# Nanobody changes against a Romboutsia helix-turn-helix protein

The target was a helix-turn-helix protein from Romboutsia: MGLRILKSKRALFGLTQVKVANMMGMNTKTYNLKENGRVDFSLEEVVKISKVLNLNIKEVNEIFLNLDIEN

The starting nanobody, numbered sequentially along its chain: QVQLQESGGGLVQAGGSLRLSCAASGSTSSILAMGWYRQAPGKEREQVAGIFNNGRTEYADSVKGRFTISRDNDTVYLQMNSLKPEDTAVYYCAALRFSSSGPVGLDLYWGQGTQVTVSS

This is the structural model for those sequences.
């Protein structure tokens, strides 16, 4: 569910997986696996992609963390 | 700010066990997740394990079944069993912190690291 949101945000900015992978400092195959849920994003990578895609905390939580932040 | 203090590293024979601890202090109420990373000489740093505030855990494939991350309040632990020479590295504690004082943001804080050396 949340990774569909990630894909949509990337597409909204007109960014390819190749471009985002380059901005993340990872190869495109690795990024593809992570965006498709085959490999988890590390905590460091969550921070980096939130900056790349200008994600707010609600989006980061819905995509990656799934926590009750409002408590 | 968040300060992280690791302990528990050392020299151990292959097949042995170690338990790492990481105590967080400072602005800890906004920590959303904590984790352990490791960096061997000449290699890039990699996440070994992570634990979220809701108790969910994640592990690198290379350590699944051997390592267990756990958390007690602001202290996170890494129980490392069945250690192999390839687990030799500096292990770093990391904390993912939410900043609520301005634009929504995330920060990742790091400890100074603790050496784990696994001899054959």
């Amino acid at each position: 569910m949340g990774l569909r949101i990630l894909k949509s945000k990337r597409a909204l900015f007109g960014l390819t997986q190749v471009k985002v992978a380059n901005m993340m400092g990872m190869n495109t195959k690795t990024y593809n696996l992570k965006e498709n849920g085959r490999v988890d994003f590390s905590l460091e990578e969550v921070v980096k992609i939130s900056k790349v895609l200008n994600l707010n905390i609600k989006e980061v939580n819905e995509i990656f963390l799934n926590l009750d932040i409002e408590n | 700010q968040v300060q992280l203090q690791e302990s528990g590293g050392g020299l151990v024979q292959a097949g042995g066990s170690l338990r790492l601890s990481c105590a967080a202090s400072g602005s800890t109420s906004s920590i959303l997740a904590m984790g352990w990373y490791r960096q061997a000489p000449g290699k890039e740093r990699e996440q070994v394990a992570g634990i979220f505030n809701n108790g969910r855990t994640e592990y690198a494939d290379s350590v699944k079944g051997r390592f267990t991350i756990s958390r007690d309040n602001d202290t996170v632990y890494l129980q490392m069993n069945s250690l192999k020479p390839e687990d030799t590295a500096v292990y770093y504690c990391a904390a993912l912190r939410f900043s609520s004082s301005g634009p929504v943001g995330l920060d990742l804080y790091w400890g100074q690291g603790t050496q784990v050396t696994v001899s054959s």

All structures and binding outcomes here were predicted computationally, and none was measured.

## 1. G35A/E58L

The binder's G35 in CDR1 grazed target L43, while E58 in CDR2 lay against the similarly charged target D40. This mutant was predicted to bind more tightly and became the template. A35 rested on target L43, and L58 kept the contact with target D40. Filling a small gap and removing charge repulsion may both have helped.

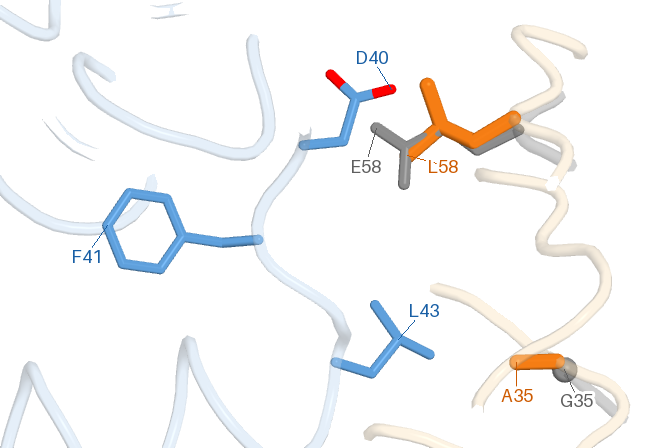
G35A/E58L beside target D40, F41 and L43, with old side chains gray, new ones orange and target residues blue. The close-ups each come from a single predicted structure, whose polar contacts are dashed; the description keeps to bonds found in a majority of the models.

## 2. F52A/N54D

In CDR2, F52 covered target L43 and L65, and N54 touched target L67 while hydrogen bonding to the target's N66 backbone. Predicted binding weakened, so the template stayed. A52 only brushed target L67, D54 lacked the hydrogen bond, and binder R56 lost its bond to the target's F64 backbone. Losing the ring's hydrophobic cover was a plausible cause.

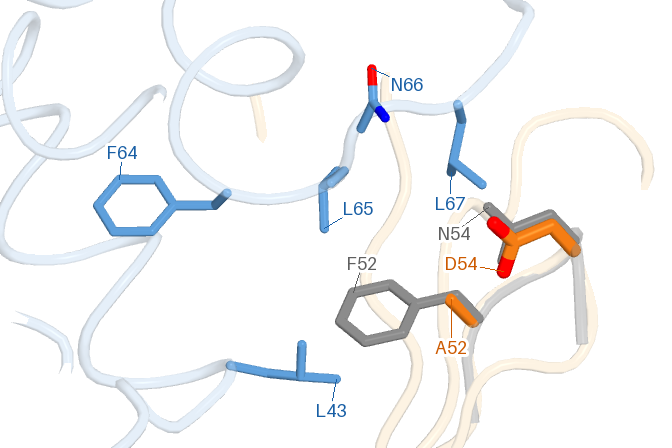
F52A/N54D with target L43 and F64 through L67.

## 3. N53D/F98L/G102S

N53 in CDR2 skimmed target L67. In CDR3, F98 leaned on target I57, and G102 had no lasting contact. The mutant was predicted to bind more tightly, and all three changes were carried forward. D53 settled against target L67 and L98 reached both target I57 and I69, although binder N54 lost its backbone hydrogen bond. S102 stayed free, so improved packing at 53 or 98 seemed the likelier explanation.

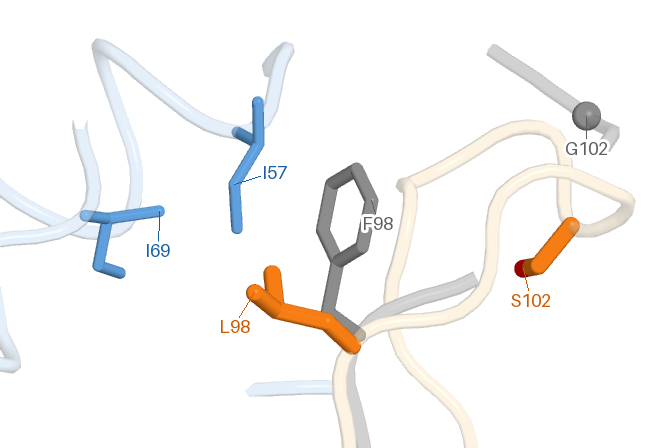
F98L/G102S with target I57 and I69.

## 4. D53G/L108P

D53 sat against target L67, and L108 in CDR3 against target L43 and E44. The pair was predicted to bind much more weakly and was dropped. G53 hardly reached target L67, P108 made no stable contact, and binder L96 traded target L65 for V47. Besides removing leucine's packing, proline may have distorted CDR3.

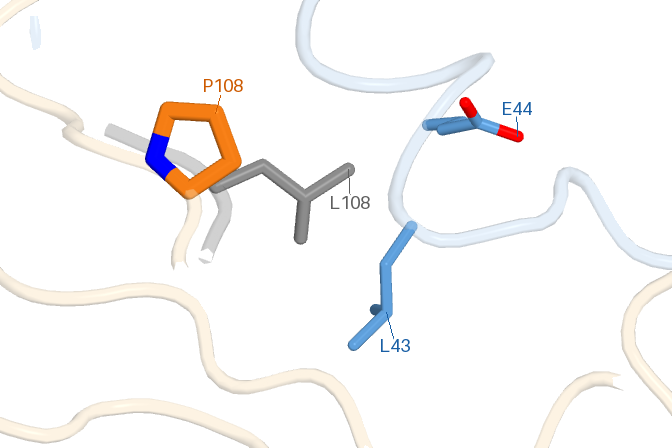
L108P beside target L43 and E44.

## 5. L32I/L96V/L108Y

L32 in CDR1 touched target L67 and I69. In CDR3, L96 met target L43 and L65, and L108 met target L43 and E44. Far weaker binding was predicted, and the template stood. No reliable arrangement of the complex emerged, so contacts could not explain the result. Reshaping two side chains around target L43 may have spoiled the fit.

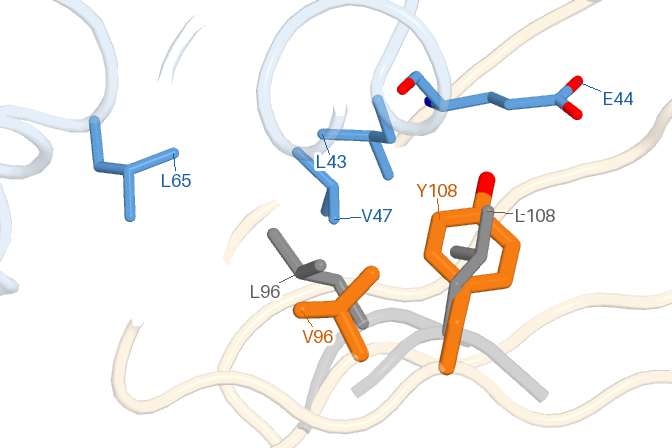
L96V/L108Y with target L43, E44, V47 and L65.

## 6. A35F/N54D

The binder's A35 contacted target L43, and its N54 contacted target L67. This mutant was expected to bind much more weakly than the template. Both new residues kept those partners, but binder A33 lost target L43, and framework Y37 lost its hydrogen bond to target S42 and its packing against target E44. The bulky ring probably crowded its neighbors, despite new backbone hydrogen bonds elsewhere.

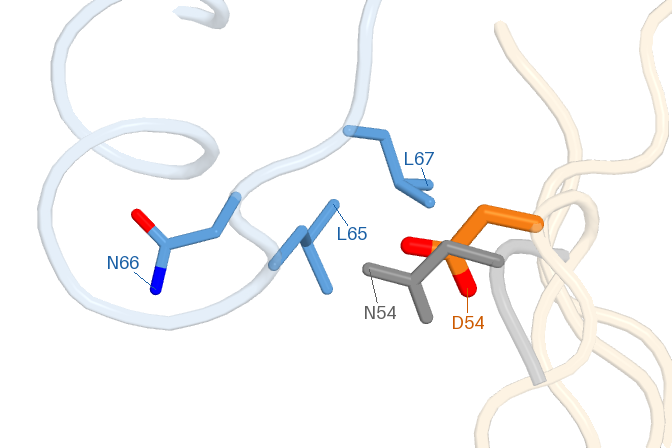
N54D near target L65, N66 and L67.

## 7. F52A/D53S

F52 lay across target L43 and L65, with D53 against target L67. The prediction was for weaker binding, and neither change was kept. Both smaller residues only grazed target L67, and binder L98 let go of target I69. F52A had now lost ground with different partners, which suggested that the ring mattered.

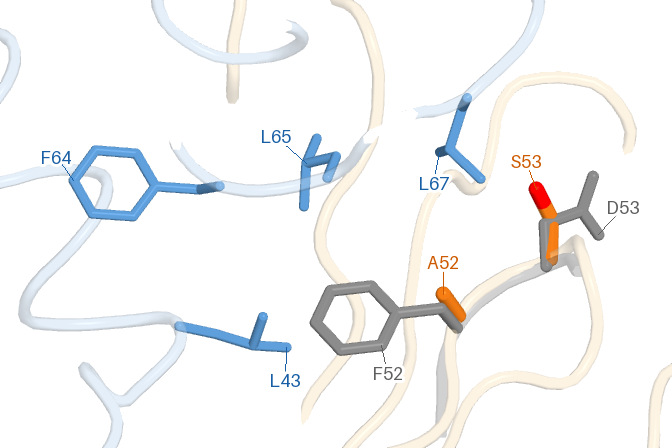
F52A/D53S with target L43, F64, L65 and L67.

## 8. A33F/F52Y/L108R

A33 in CDR1, F52 and L108 all touched target L43, with F52 also on target L65 and L108 on target E44. The mutant was predicted to bind much more weakly. Its placement was too uncertain to read contacts from. Extra bulk and a charge around a hydrophobic target residue were plausible problems, but could not be separated.

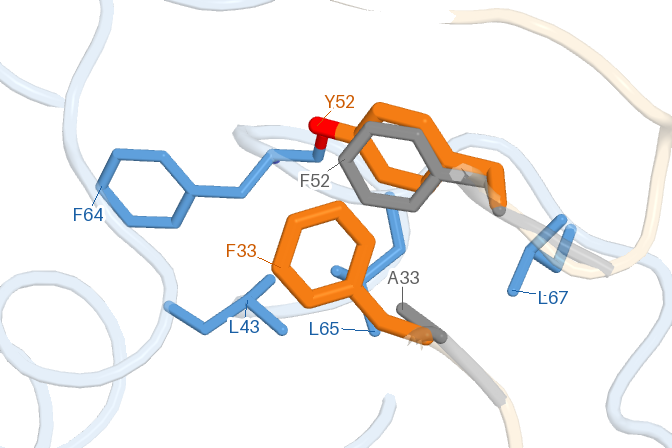
A33F/F52Y laid onto the template's pose, with target L43, F64, L65 and L67.

## 9. A35F/L98Y

A35 rested on target L43, and L98 bridged target I57 and I69. Predicted binding fell sharply, leaving the template in place. Y98 retained only target I57. F35 touched target L43, but binder A33 and F52 both lost it. As in mutant 6, a ring at 35 seemed to take that contact at its neighbors' expense.

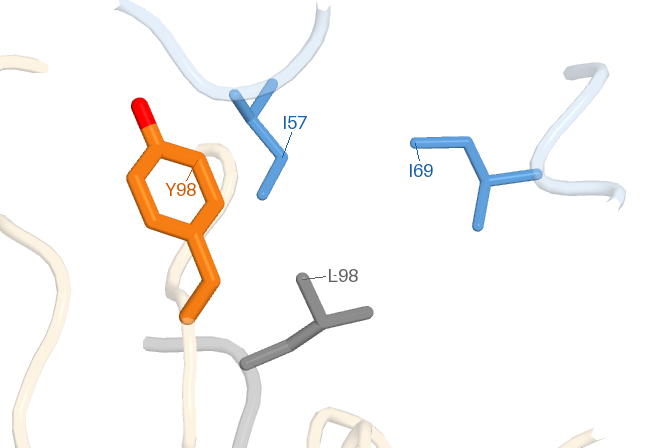
L98Y beside target I57 and I69.

## 10. A35S/F52I

A35 and F52 shared target L43, and F52 also reached target L65. This pair was predicted to bind more weakly and was set aside. S35 still met target L43, whereas I52 lay on target L65 and L67, and binder L96 lost target L65. Hydrophobic character alone apparently did not replace the ring's reach, though serine's polarity could also have contributed.

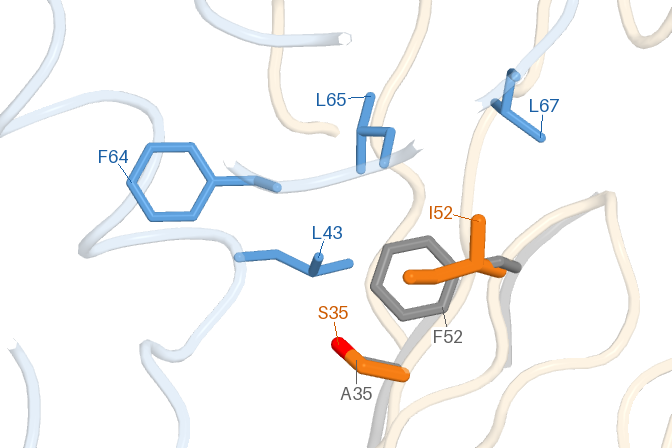
A35S/F52I with target L43, F64, L65 and L67.

## 11. A35V/D53L/R56Y

A35 touched target L43, D53 touched target L67, and R56 in CDR2 hydrogen bonded to the target backbone at F64 and L65. The combination was computed to bind much more weakly. No dependable pose was available to show why. Tyrosine could hardly reproduce arginine's array of hydrogen bond donors, and branched valine may have been too wide for position 35.

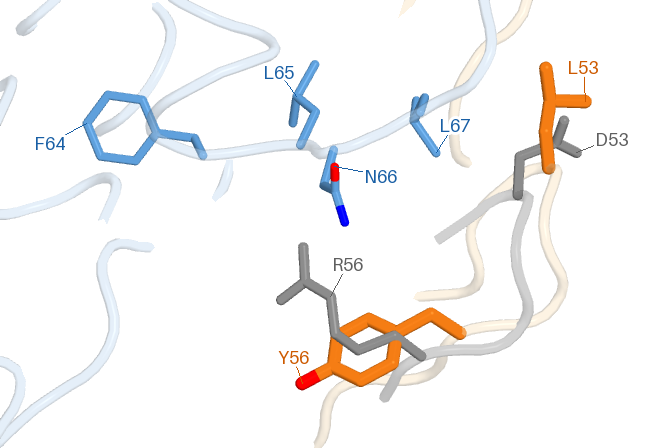
D53L/R56Y with target F64 through L67.

## 12. A33F/F52L/L58S

A33 met target L43, F52 met target L43 and L65, and L58 lay on target D40. Binding was predicted to be far weaker than the template's. F33 held target L43, but L52 sat on target L65 and L67, and S58 scarcely reached target D40. CDR3 also lost contacts with target E44, K51 and L65, suggesting a disturbance across the interface.

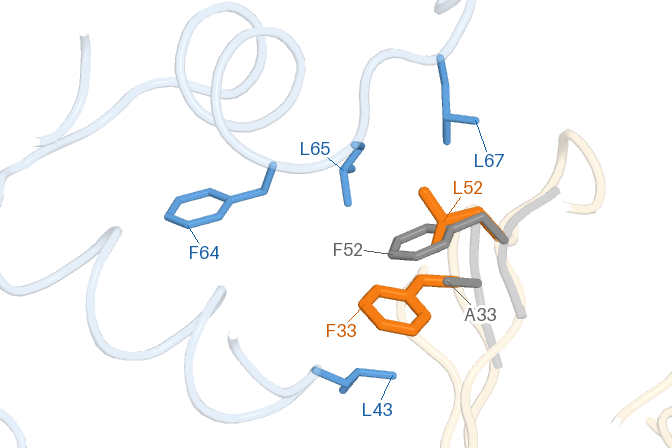
A33F/F52L with target L43, F64, L65 and L67.

## 13. A35P/N54I/L108K

In the template, A35 contacted target L43, N54 contacted target L67, and L108 covered target L43 and E44. The mutant was predicted to bind much more weakly. It could not be placed with confidence, leaving the cause open. Proline within a strand and lysine beside target L43 were both reasonable suspects.

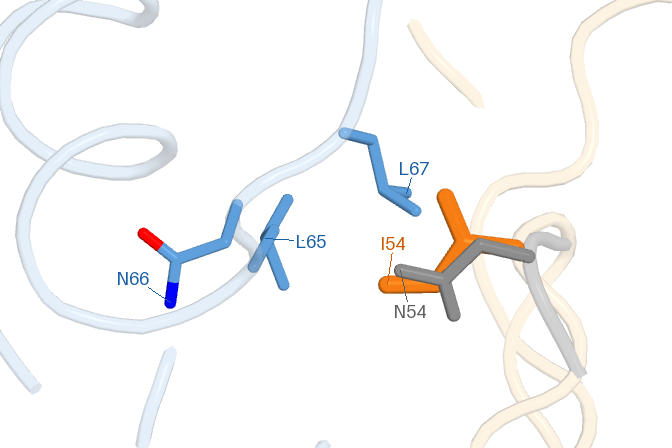
N54I laid onto the template's pose, near target L65, N66 and L67.

## 14. A33I/N54D

The binder's A33 sat against target L43, and its N54 against target L67. A large loss in predicted binding ruled this mutant out. I33 and D54 kept those partners, but binder A35 and F52 lost target L43, and Y37 lost its bond to target S42. Bulk at 33 appeared to displace neighbors much as bulk at 35 had, although N54D was never tested alone.

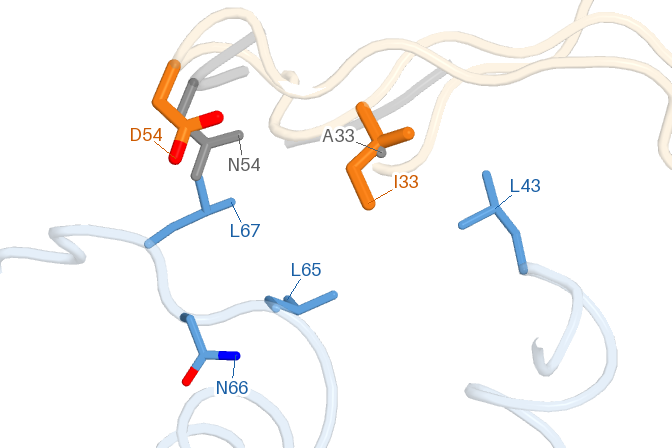
A33I/N54D with target L43, L65, N66 and L67.

## 15. A33S/V104Q

A33 touched target L43, and V104 in CDR3 lay on the target helix at S50 and K51. This mutant was predicted to bind about as tightly as the template, which was retained. Both residues preserved their contacts, and the backbone of Q104 gained a hydrogen bond to that of target I57, with no evident net benefit. Serine was probably small enough to fit at 33.

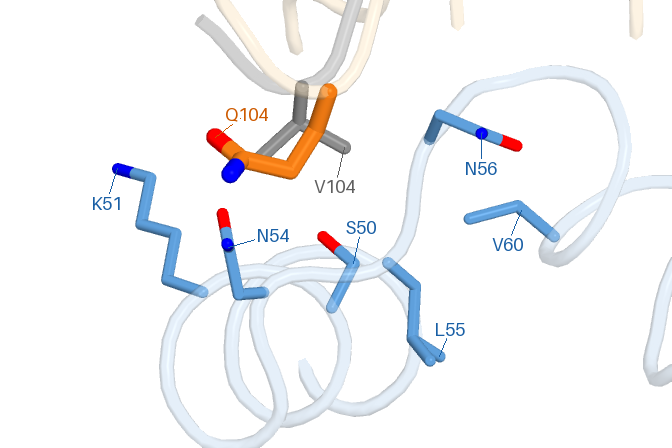
V104Q with target S50, K51, L55, N56 and V60.

## 16. L32W/L58N

L32 leaned on target L67 and I69, and L58 on target D40. The pair was expected to bind more weakly and was not kept. W32 reached target V46, V60, F64 and L65 and hydrogen bonded to target N61, while N58 bonded to target D40. However, binder F52 lost target L43, Y37 its bond to target S42, and binder N54 its contact with target L67. Those losses may have outweighed the gains.

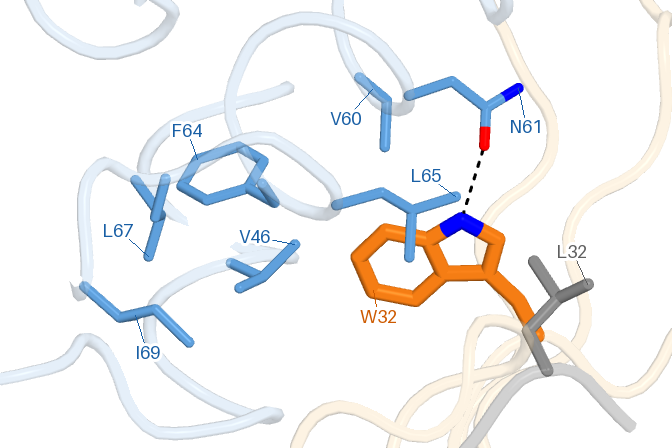
L32W among target V46, V60, N61, F64, L65, L67 and I69.

## 17. L96N/V104T

L96 covered target L43 and L65, and V104 touched target S50 and K51. Much weaker binding was predicted, so the template remained. The modelled complex was too uncertain to interpret. Since position 104 had accepted glutamine, putting polar asparagine between the target's leucines seemed the likelier problem.

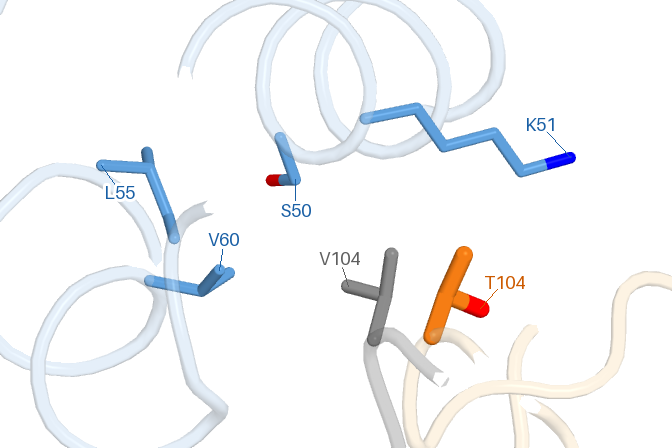
V104T laid onto the template's pose, with target S50, K51, L55 and V60.

## 18. L106V/D107E

In CDR3, L106 rested on target I57 and V60, while D107 had no persistent partner. The mutant was predicted to bind more tightly and became the template. V106 only skimmed target V47, I57 and V60, and E107 still made no lasting contact. The contacts did not explain this gain.

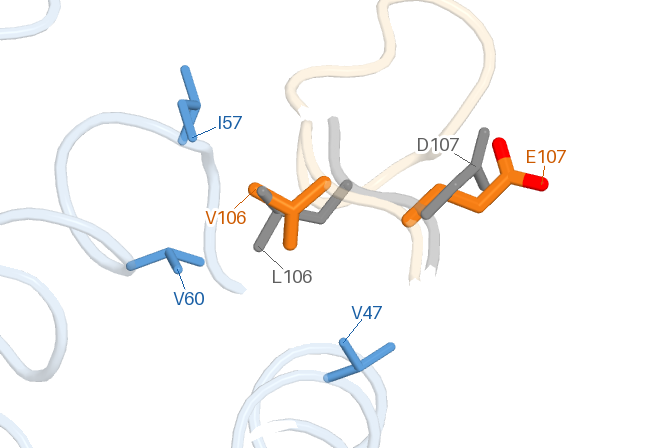
L106V/D107E with target V47, I57 and V60.

## 19. L58G/L108P

L58 lay against target D40, and L108 against target L43 and E44. Compared with the new template, this mutant was predicted to bind much more weakly. Neither replacement held a contact, the binder shifted position, and its F52 lost target L43. The resemblance to mutant 4 pointed toward L108P, though glycine may have added to the loss.

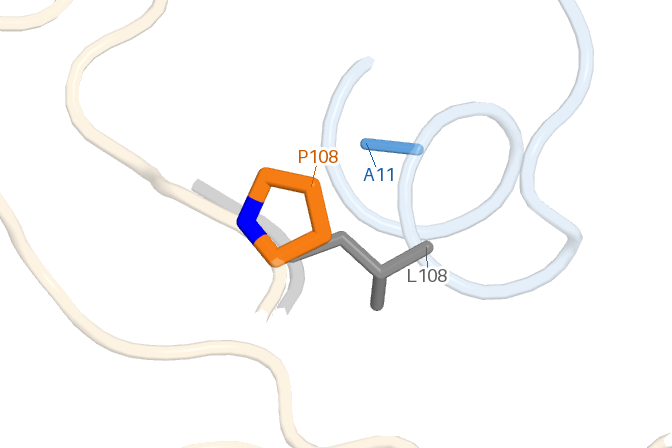
L108P with the old binder laid onto the new pose, showing target A11.

## The best design and what the predictions favored

Mutant 18 was the best overall, carrying G35A/N53D/E58L/F98L/G102S/L106V/D107E. It was predicted to bind much more tightly than the starting nanobody, with a confidently modelled interface.

Its sequence: QVQLQESGGGLVQAGGSLRLSCAASGSTSSILAMAWYRQAPGKEREQVAGIFDNGRTLYADSVKGRFTISRDNDTVYLQMNSLKPEDTAVYYCAALRLSSSSPVGVELYWGQGTQVTVSS

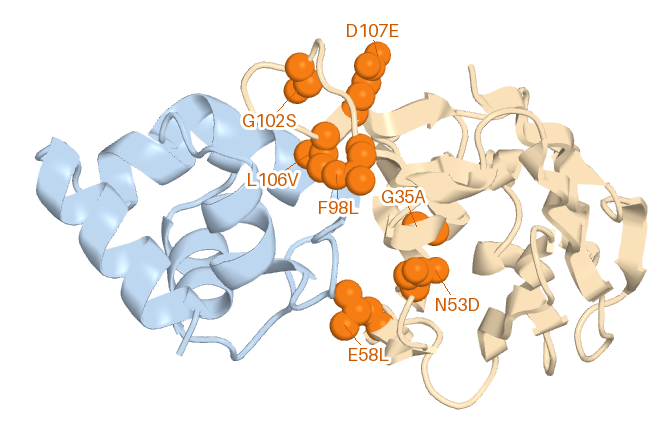
The final complex, with the target pale blue, the binder pale orange and side chains that differ from the start as orange spheres.

The predictions favored a snug hydrophobic pocket around target L43 that extended to target L65. On the binder, that meant small residues at 33 and 35 (alanine, with serine tolerated at 33), phenylalanine at 52, and leucines at 96 and 108. Because changes always came in groups, these individual preferences were inferences.

Polar contacts surrounded the pocket. Framework Y37 and Q47 hydrogen bonded to the target's S42 to E44 stretch, and framework R45 formed a salt bridge with target E44, though none of them was varied. Binder R56 held the target backbone at F64 and L65. At the edges, the favored designs put leucine at 58 against target D40, used L32, D53, N54 and L98 to cover the target's I57, L67 and I69 patch, and kept V104 on target S50 and K51.

The predictions argued against bulk at 33 or 35, replacing the binder's F52, L96 or L108, and placing an acidic side chain beside target D40. Extra contacts elsewhere did not compensate when the pocket around target L43 was disturbed.